Engineer: What surface of the target does this nanobody cover?

Analyst: A patch of loops and neighbouring helix on a DUF3888 domain-containing protein from Bacillales. Every structure and binding effect here is computed, not measured.

Engineer: The target sequence is: MKKIINAVMLSMAILVPQTNDLAFAKPIQDSEQLRVDDMLMLFMTPNIYEAIGDYYYPNILKVKPEIEPWHISVIDTHRVNGFRGFVFSITVEVEPSLGHHVPVGKDHLTFRVSVGPSVRLINHNHIASYGLPSELQEWAVR

The starting binder is: QVQLQESGGGLVQAGGSLRLSCAASGSDERPFSMGWYRQAPGKQREFVAISGVVQTLYAGSVKGRFTISRDNAKNTVYLQMNSLEPEDTAVYYCNVYLGGEDYWGQGTQVTVSA

A model of the two together, with the target as the first chain:
Amino acid sequence: MKKIINAVMLSMAILVPQTNDLAFAKPIQDSEQLRVDDMLMLFMTPNIYEAIGDYYYPNILKVKPEIEPWHISVIDTHRVNGFRGFVFSITVEVEPSLGHHVPVGKDHLTFRVSVGPSVRLINHNHIASYGLPSELQEWAVR
Amino acid sequence: QVQLQESGGGLVQAGGSLRLSCAASGSDERPFSMGWYRQAPGKQREFVAISGVVQTLYAGSVKGRFTISRDNAKNTVYLQMNSLEPEDTAVYYCNVYLGGEDYWGQGTQVTVSA
Repeated sequence: MKKIINAVMLSMAILVPQTNDLAFAKPIQDSEQLRVDDMLMLFMTPNIYEAIGDYYYPNILKVKPEIEPWHISVIDTHRVNGFRGFVFSITVEVEPSLGHHVPVGKDHLTFRVSVGPSVRLINHNHIASYGLPSELQEWAVR
Repeated sequence: QVQLQESGGGLVQAGGSLRLSCAASGSDERPFSMGWYRQAPGKQREFVAISGVVQTLYAGSVKGRFTISRDNAKNTVYLQMNSLEPEDTAVYYCNVYLGGEDYWGQGTQVTVSA
């Protein structure tokens, strides 16, 4: 009697894991959610440039690095104040670049977003530094 | 379909000046970056200058002599080349980075005579 229930649950479990993988995986096709997320990143671009610029220039690089829109990934979001609260935390991963698409590092930025609008950097976690090719070494600070 | 129109190359004596231009058309999207590369005979193509959103960079060999500028309303990049030297002789290529893709011009010859 329990075998039929287990067989049905196994079939639904197979479908559910595939659906969950798609929900958390990197997008492979367009969607309304992807367009909304991409537009959100464009609106946050000034805050992201400021945070990255402040970290790298002038202490690491002699110029502020560039930030390409598709090198920004949303890695976490949550509401600070519970359901329908309008204080948000968002963490993004950014790979800043120098010159012709040369990555210089990887950073996680956490912003507090609230009414105003108010967008405040609350954490900057530097994840990795990458070496520069010889033709770009002059832009590094010793 | 992005199209690049380069102009401004030619023959000039050492110490002279030239201004290159490159206009990008065929897209409603503003280029992320625009820049210049060059290739001398028997050498690999090398970076000259790039203008991005916040970044302006020059190769060490041209710094102080060349100036890159952009007119974003026209999607056009310029390279003002001053104090030209015979080693600046090369084919100069426009690069436009737009929509995640690199586009390259056909090249324009710059020849600097001694």

Numbering is sequential along each chain, not an antibody scheme. Substituted residues are always the binder's, and their partners the target's.

Would I regret ordering F32K/Y97I? Phe32 in CDR1 lies along target Glu66 to Pro69, and Tyr97 in CDR3 hydrogen-bonds to Glu68 and Trp70.

Analyst: Probably; predicted binding is far worse. Lys32 only bonds to the Ile67 backbone, and Ile97 touches Trp70, His100 and His101 without hydrogen bonds. Losing the phenylalanine's broad face may be costly.

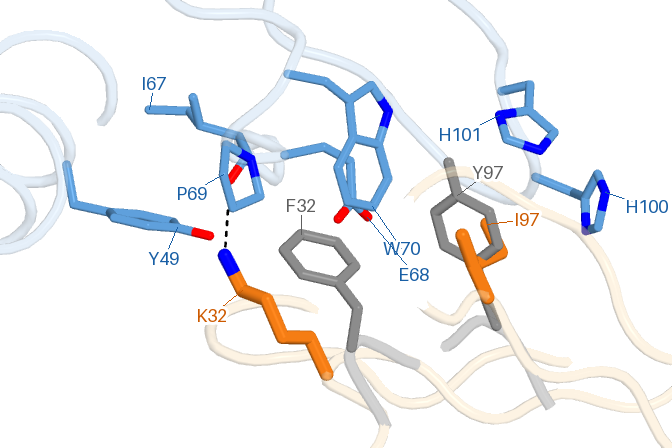
F32K/Y97I near target Ile67 to Trp70, with old side chains gray, new ones orange and target residues blue. In every panel, a dashed line is a polar contact in that particular model; some don't hold up in repeat predictions, and the text doesn't count them.

Engineer: In CDR3, Asn95 grazes target His100, Gly100 grazes Trp70, and Asp102 hydrogen-bonds to His100 and His101. True or false: N95Q/G100I/D102N binds about as well as the start?

Analyst: False; it is predicted to bind worse. Gln95 and Ile100 make closer contact, but Asn102 bonds only to His100. The histidine pair may prefer a carboxylate.

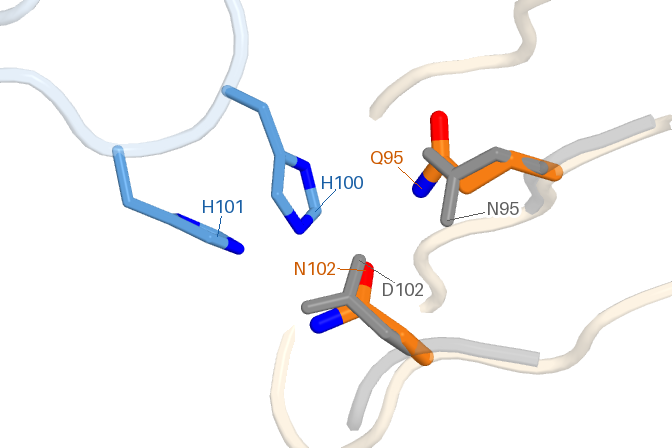
D102N and N95Q beside target His100 and His101.

Engineer: Is I50L/G99A/D102L better or worse? Ile50 in CDR2 rests on target Gly99, the binder's own Gly99 skims Trp70, and Asp102 holds the histidines.

Analyst: Worse, by prediction. Leu50 adds His100 and Ala99 has no stable partner. Leu102 touches His100 but cannot hydrogen-bond through its side chain, a plausible cost.

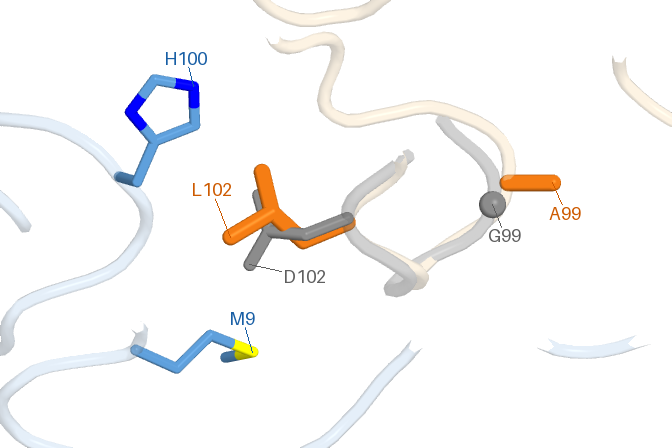
D102L and G99A with target Met9 and His100, the old binder laid onto the new pose.

Engineer: What affinity change is expected for I50T/G52K/Y97E? Ile50 meets target Gly99, Gly52 just reaches Glu66, and Tyr97 bonds to Glu68 and Trp70.

Analyst: A large predicted decrease, with no reliable binding arrangement. Glu97 might repel Glu68, or Lys52 might not fit, but there are no trustworthy contacts to check.

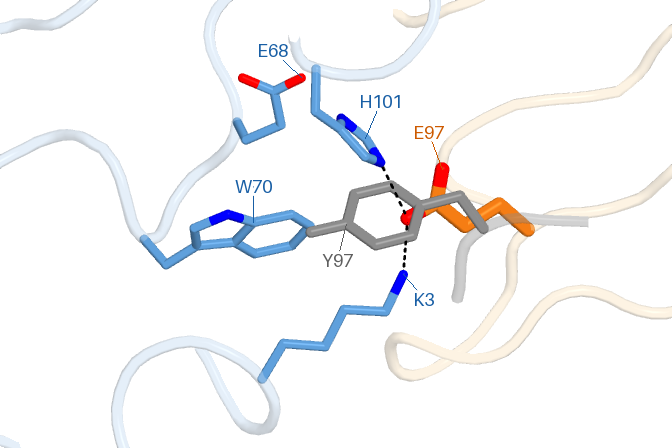
Y97E with target Lys3, Glu68, Trp70 and His101.

Engineer: Would I regret V54Y/Q55Y/L57W, all in CDR2? Val54 touches target Tyr49 and Lys64, Gln55 bonds to the backbone of Lys64, Ser97 and Gly99, and Leu57 meets Val63 and Trp139.

Analyst: Probably; modelled binding falls sharply. Tyr54 loses Lys64, Tyr55 gives up those side-chain bonds, and Trp57 trades Val63 for Leu98 and Gly99. The rings may be too bulky here.

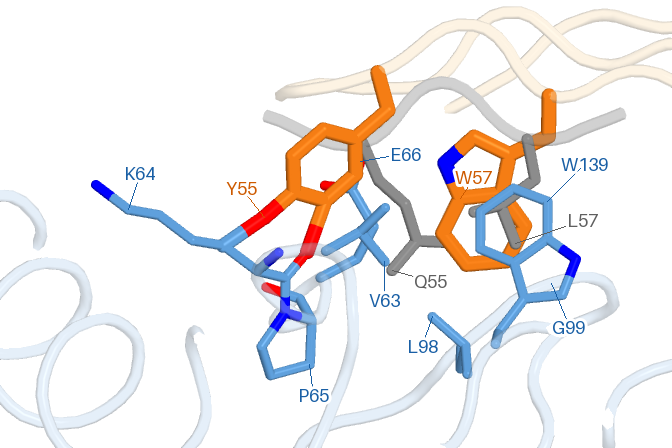
Q55Y and L57W among target Val63 to Glu66, Leu98, Gly99 and Trp139.

Engineer: Q55S/L57V/G100P replaces the same Gln55 and Leu57, plus the glycine grazing target Trp70. True or false: it binds about like the start?

Analyst: False; it is predicted to bind better and becomes the best design so far. Ser55 touches Val63 and bonds to Glu66 and the Lys64 backbone. Val57 keeps Trp139, Pro100 settles against Trp70, and binder Tyr58 gains a backbone bond to Trp139. Smaller side chains may seat CDR2 better, while proline may stiffen CDR3.

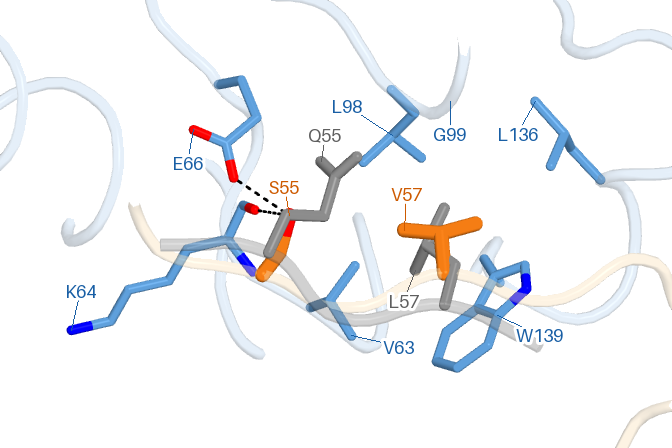
Q55S and L57V near target Val63, Lys64, Glu66 and Trp139.

Engineer: Building on that, is V54E/N95Y/G99S better or worse? Val54 lies against target Tyr49 and Lys64, while Asn95 and Gly99 only brush His100 and Trp70, respectively.

Analyst: Much worse, as computed. Tyr95 gains a bond to His101 and Ser99 skims Pro69, but Glu54 leaves Lys64 for Glu66, where like charges may repel.

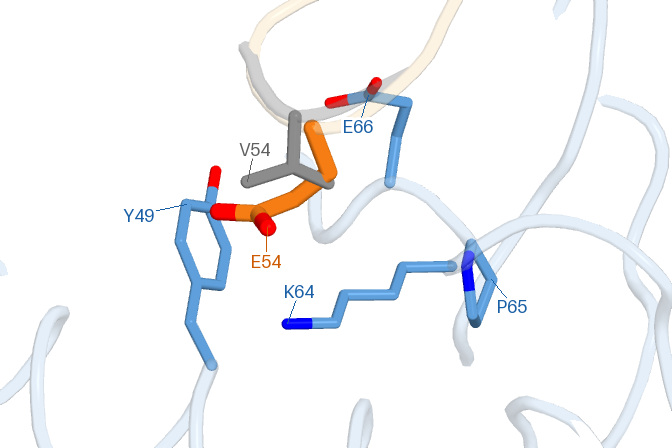
V54E beside target Tyr49 and Lys64 to Glu66.

Engineer: What change is expected for F32D/G52S/G99S? Phe32 now spans target Glu66 to Trp70, and the glycines lightly touch Glu66 and Trp70.

Analyst: A steep predicted drop, and no dependable pose. Aspartate would put negative charge near Glu66 and Glu68, though either serine could also contribute.

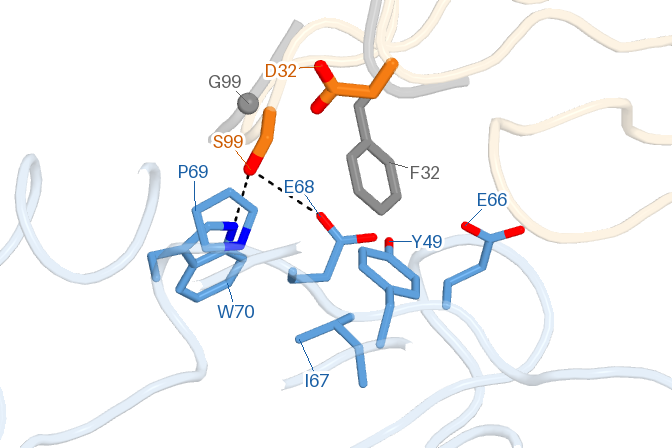
F32D and G99S with target Tyr49 and Glu66 to Trp70.

Engineer: Would I regret Y58D/Y97R/P100N? Tyr58 leans on target Trp139, Tyr97 contacts Glu68, Trp70 and His101, and Pro100 sits against Trp70.

Analyst: Probably; predicted binding weakens. Arg97 forms a salt bridge with Glu68 and bonds to His101, and Asn100 still meets Trp70. Asp58 keeps only its backbone bond to Trp139. The contacts don't single out a cause.

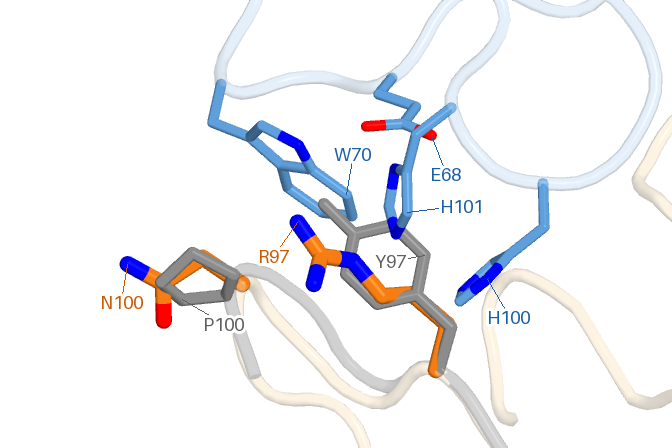
Y97R and P100N near target Glu68, Trp70, His100 and His101.

Engineer: Phe32 covers target Glu66 to Trp70, Val54 meets Tyr49 and Lys64, and Thr56 grazes Val63 and Trp139. True or false: F32G/V54L/T56I matches the best design so far?

Analyst: False; it is predicted to bind far worse. Gly32 has no lasting contact, Leu54 exchanges Lys64 for Glu66, and Ile56 adds nothing. Removing the ring and enlarging position 54 could both hurt.

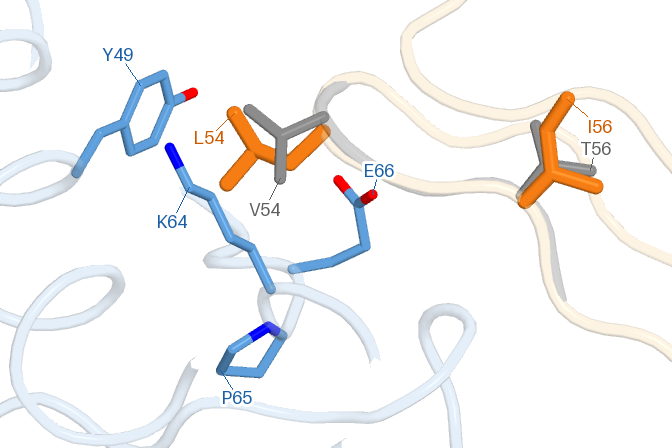
V54L and T56I beside target Tyr49 and Lys64 to Glu66.

Engineer: Should I expect better or worse from V53L/S55Q/V57L? Val53 touches target Tyr49, Ser55 bonds to Lys64 and Glu66, and Val57 meets Trp139.

Analyst: Far worse, by prediction. Leu53 loses Tyr49. Gln55 and Leu57 reach more of the target, including Leu98, yet binder Phe32 lets go of Glu66 to Glu68. Longer side chains at 55 and 57 may shift how the binder sits.

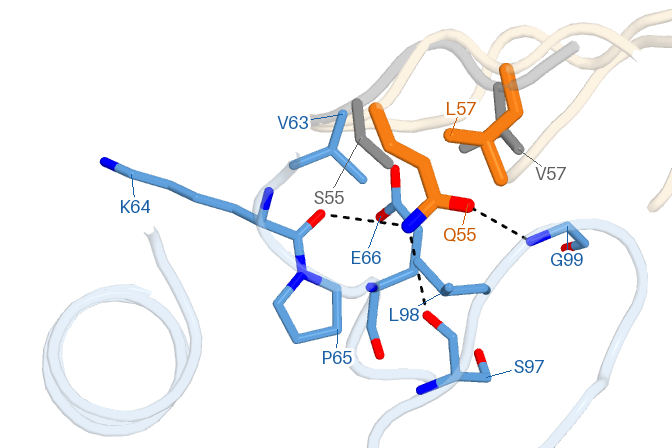
S55Q and V57L near target Val63 to Glu66 and Ser97 to Gly99.

Engineer: What is the expected change for F32V/V53F/L98E? Phe32 lines target Glu66 to Trp70, Val53 touches Tyr49, and Leu98 in CDR3 skims Trp70.

Analyst: A predicted decrease. Phe53 and Glu98 keep their predecessors' contacts, but Val32 holds nothing steadily, perhaps because it is too short.

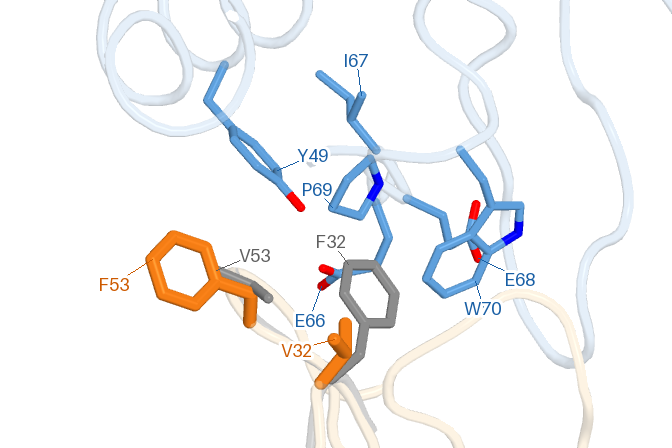
F32V and V53F with target Tyr49 and Glu66 to Trp70.

Engineer: Would I regret F32Y/Y97P/D102T? Phe32 covers that same loop, Tyr97 bonds to target Glu68, and Asp102 to both histidines.

Analyst: Probably; computed binding declines. Tyr32 bonds to Tyr49 and the Ile67 backbone but leaves Trp70. Pro97 retains only Trp70, and Thr102 merely touches His100. The lost histidine bonds are again a suspect.

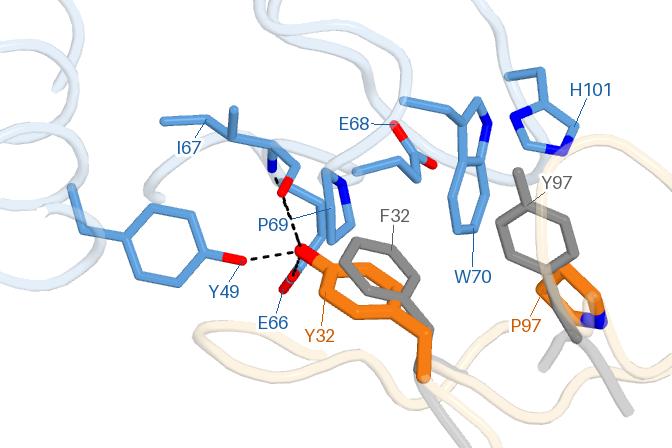
F32Y and Y97P near target Tyr49, Glu66 to Trp70 and His101.

Engineer: Take F32L/I50L, where Phe32 spans target Glu66 to Trp70 and Ile50 touches Gly99 and His100. True or false: binding stays about the same?

Analyst: False; the prediction is weaker binding. Leu32 keeps only Trp70, Leu50 only Gly99, and binder Tyr37 loses His100. Hydrophobicity alone seems insufficient, with shape mattering at one or both positions.

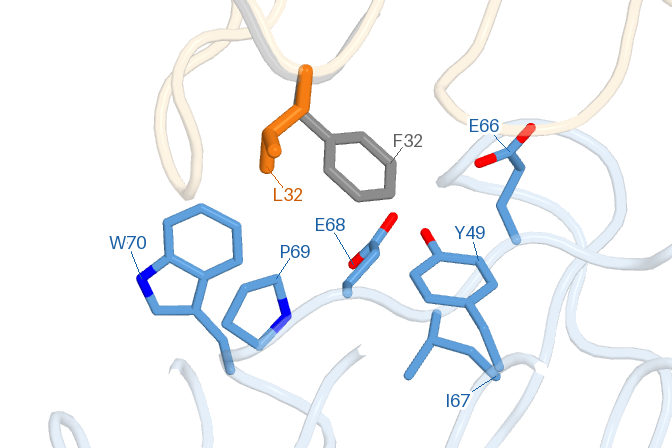
F32L beside target Tyr49 and Glu66 to Trp70.

Engineer: Does V57L/P100G bind better or worse? Val57 rests against target Trp139, and Pro100 against Trp70.

Analyst: Worse, as modelled. Leu57 adds Val63 and Leu98, but Gly100 hardly reaches Trp70, and binder Tyr37 loses His100. Since Ser55 stays, Val57, Pro100 or both apparently contribute to the earlier gain.

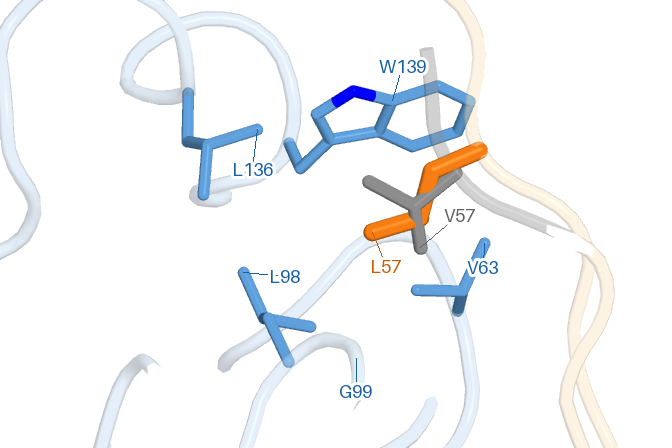
V57L among target Val63, Leu98, Gly99, Leu136 and Trp139.

Engineer: What affinity change is expected for V53Q/Y97N? Val53 touches target Tyr49 and has a backbone bond to Glu66. Tyr97 bonds to Glu68 and lies against Trp70 and His101.

Analyst: A predicted increase, making this the best design so far. Gln53 keeps just the backbone bond, and Asn97 only brushes Trp70 and His101. These thinner contacts don't explain the gain, but they show that Tyr97 is dispensable in this combination.

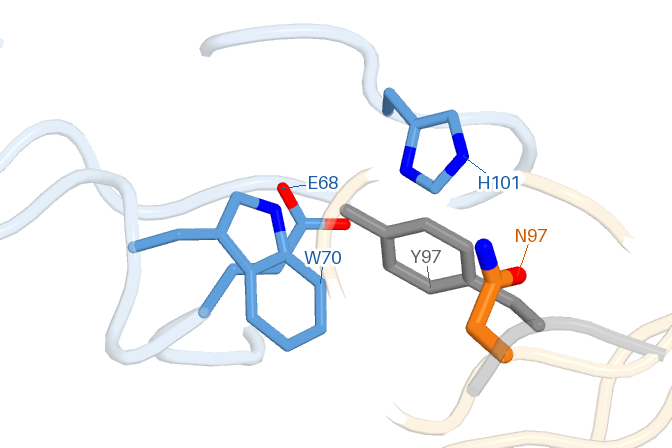
Y97N near target Glu68, Trp70 and His101.

Engineer: With those carried forward, would I regret F32Y/Y58R/G99I? Phe32 spans target Glu66 to Trp70, Tyr58 leans on Trp139, and Gly99 grazes Trp70.

Analyst: Probably; predicted binding drops. Tyr32 gains hydrogen bonds but again leaves Trp70, which Ile99 now touches along with Pro69. Arg58 forms a salt bridge with Glu138 while binder Lys63 loses its own, so that may be merely an exchange.

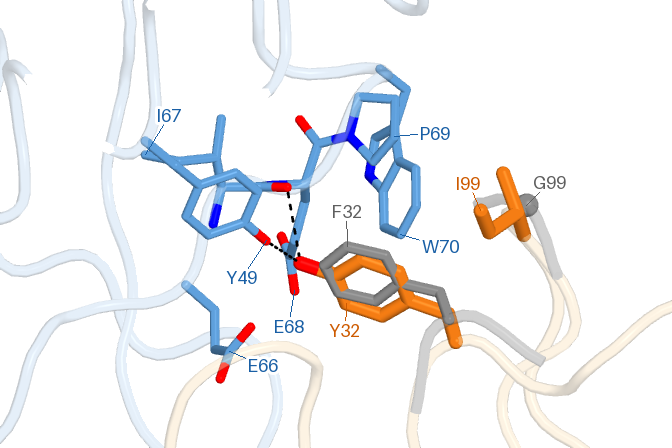
F32Y and G99I with target Tyr49 and Glu66 to Trp70.

Engineer: Pro31 and Asn95 have no stable target partner, and Tyr58 meets Trp139 by packing and a backbone bond. True or false: P31F/Y58S/N95S equals the best design so far?

Analyst: False; it is predicted to bind better and is carried forward. Phe31 and Ser95 make no steady contact either, and Ser58 keeps only the backbone bond. Binder Phe32 trades Glu66 to Glu68 for Leu42. The benefit may be indirect, through loop shape, and no single substitution can be credited.

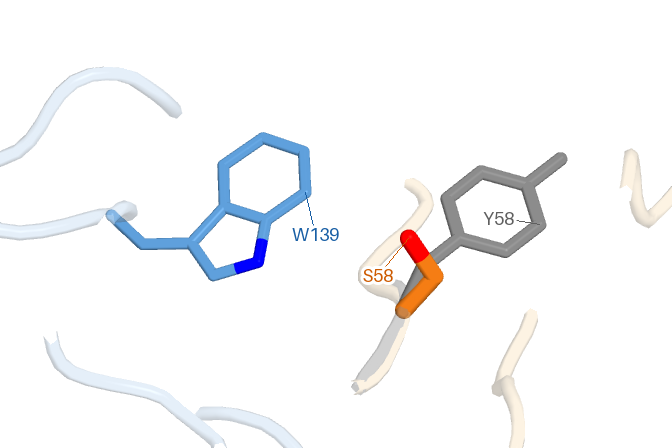
Y58S beside target Trp139.

Engineer: Which design is best overall?

Analyst: That last variant, which carries P31F/V53Q/Q55S/L57V/Y58S/N95S/Y97N/G100P. It is predicted to bind far better than the start, with a confidently modelled interface.

Its sequence is: QVQLQESGGGLVQAGGSLRLSCAASGSDERFFSMGWYRQAPGKQREFVAISGQVSTVSAGSVKGRFTISRDNAKNTVYLQMNSLEPEDTAVYYCSVNLGPEDYWGQGTQVTVSA

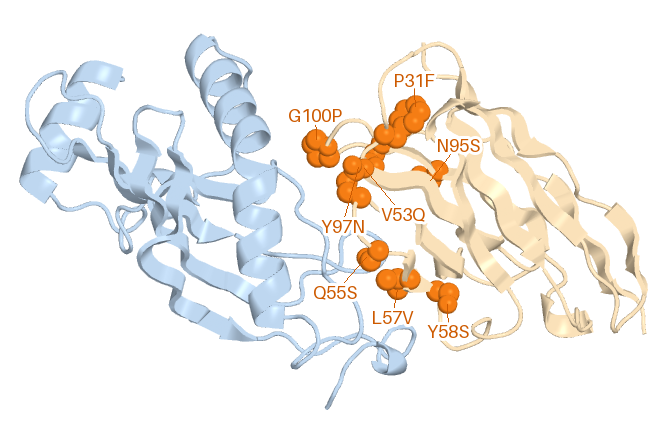
The final complex, with the target pale blue, the binder pale orange and side chains that differ from the start as orange spheres.

Engineer: So what does this target want from a binder?

Analyst: The predictions favor a CDR2 whose backbone hydrogen-bonds to target Glu66 from positions 53 to 55 and to Trp139 from 58. Compact side chains suit it: Val54 against Tyr49 and Lys64, Ser55 bonding to Lys64 and Glu66, and Val57 against Trp139. Gln53 also meets Tyr49 in the final model.

They favor nonpolar rings around target Trp70: Pro100, and Phe32, which also covers Leu42 and Pro69. Target His100 and His101 suit the carboxylate of Asp102, with framework Tyr37 and Trp104 supporting His100. Binder Ile50 and Phe47 cover target Gly99, and binder Lys63 lies against Glu138 and Trp139.

They argue against replacing binder Phe32, Ile50, Gly52, Gly99 or Asp102, enlarging 54, 55 or 57, or placing acids near target Glu66 and Glu68. Substitutions always come in groups here, so each preference is an inference, and extra contacts alone do not ensure better predicted binding.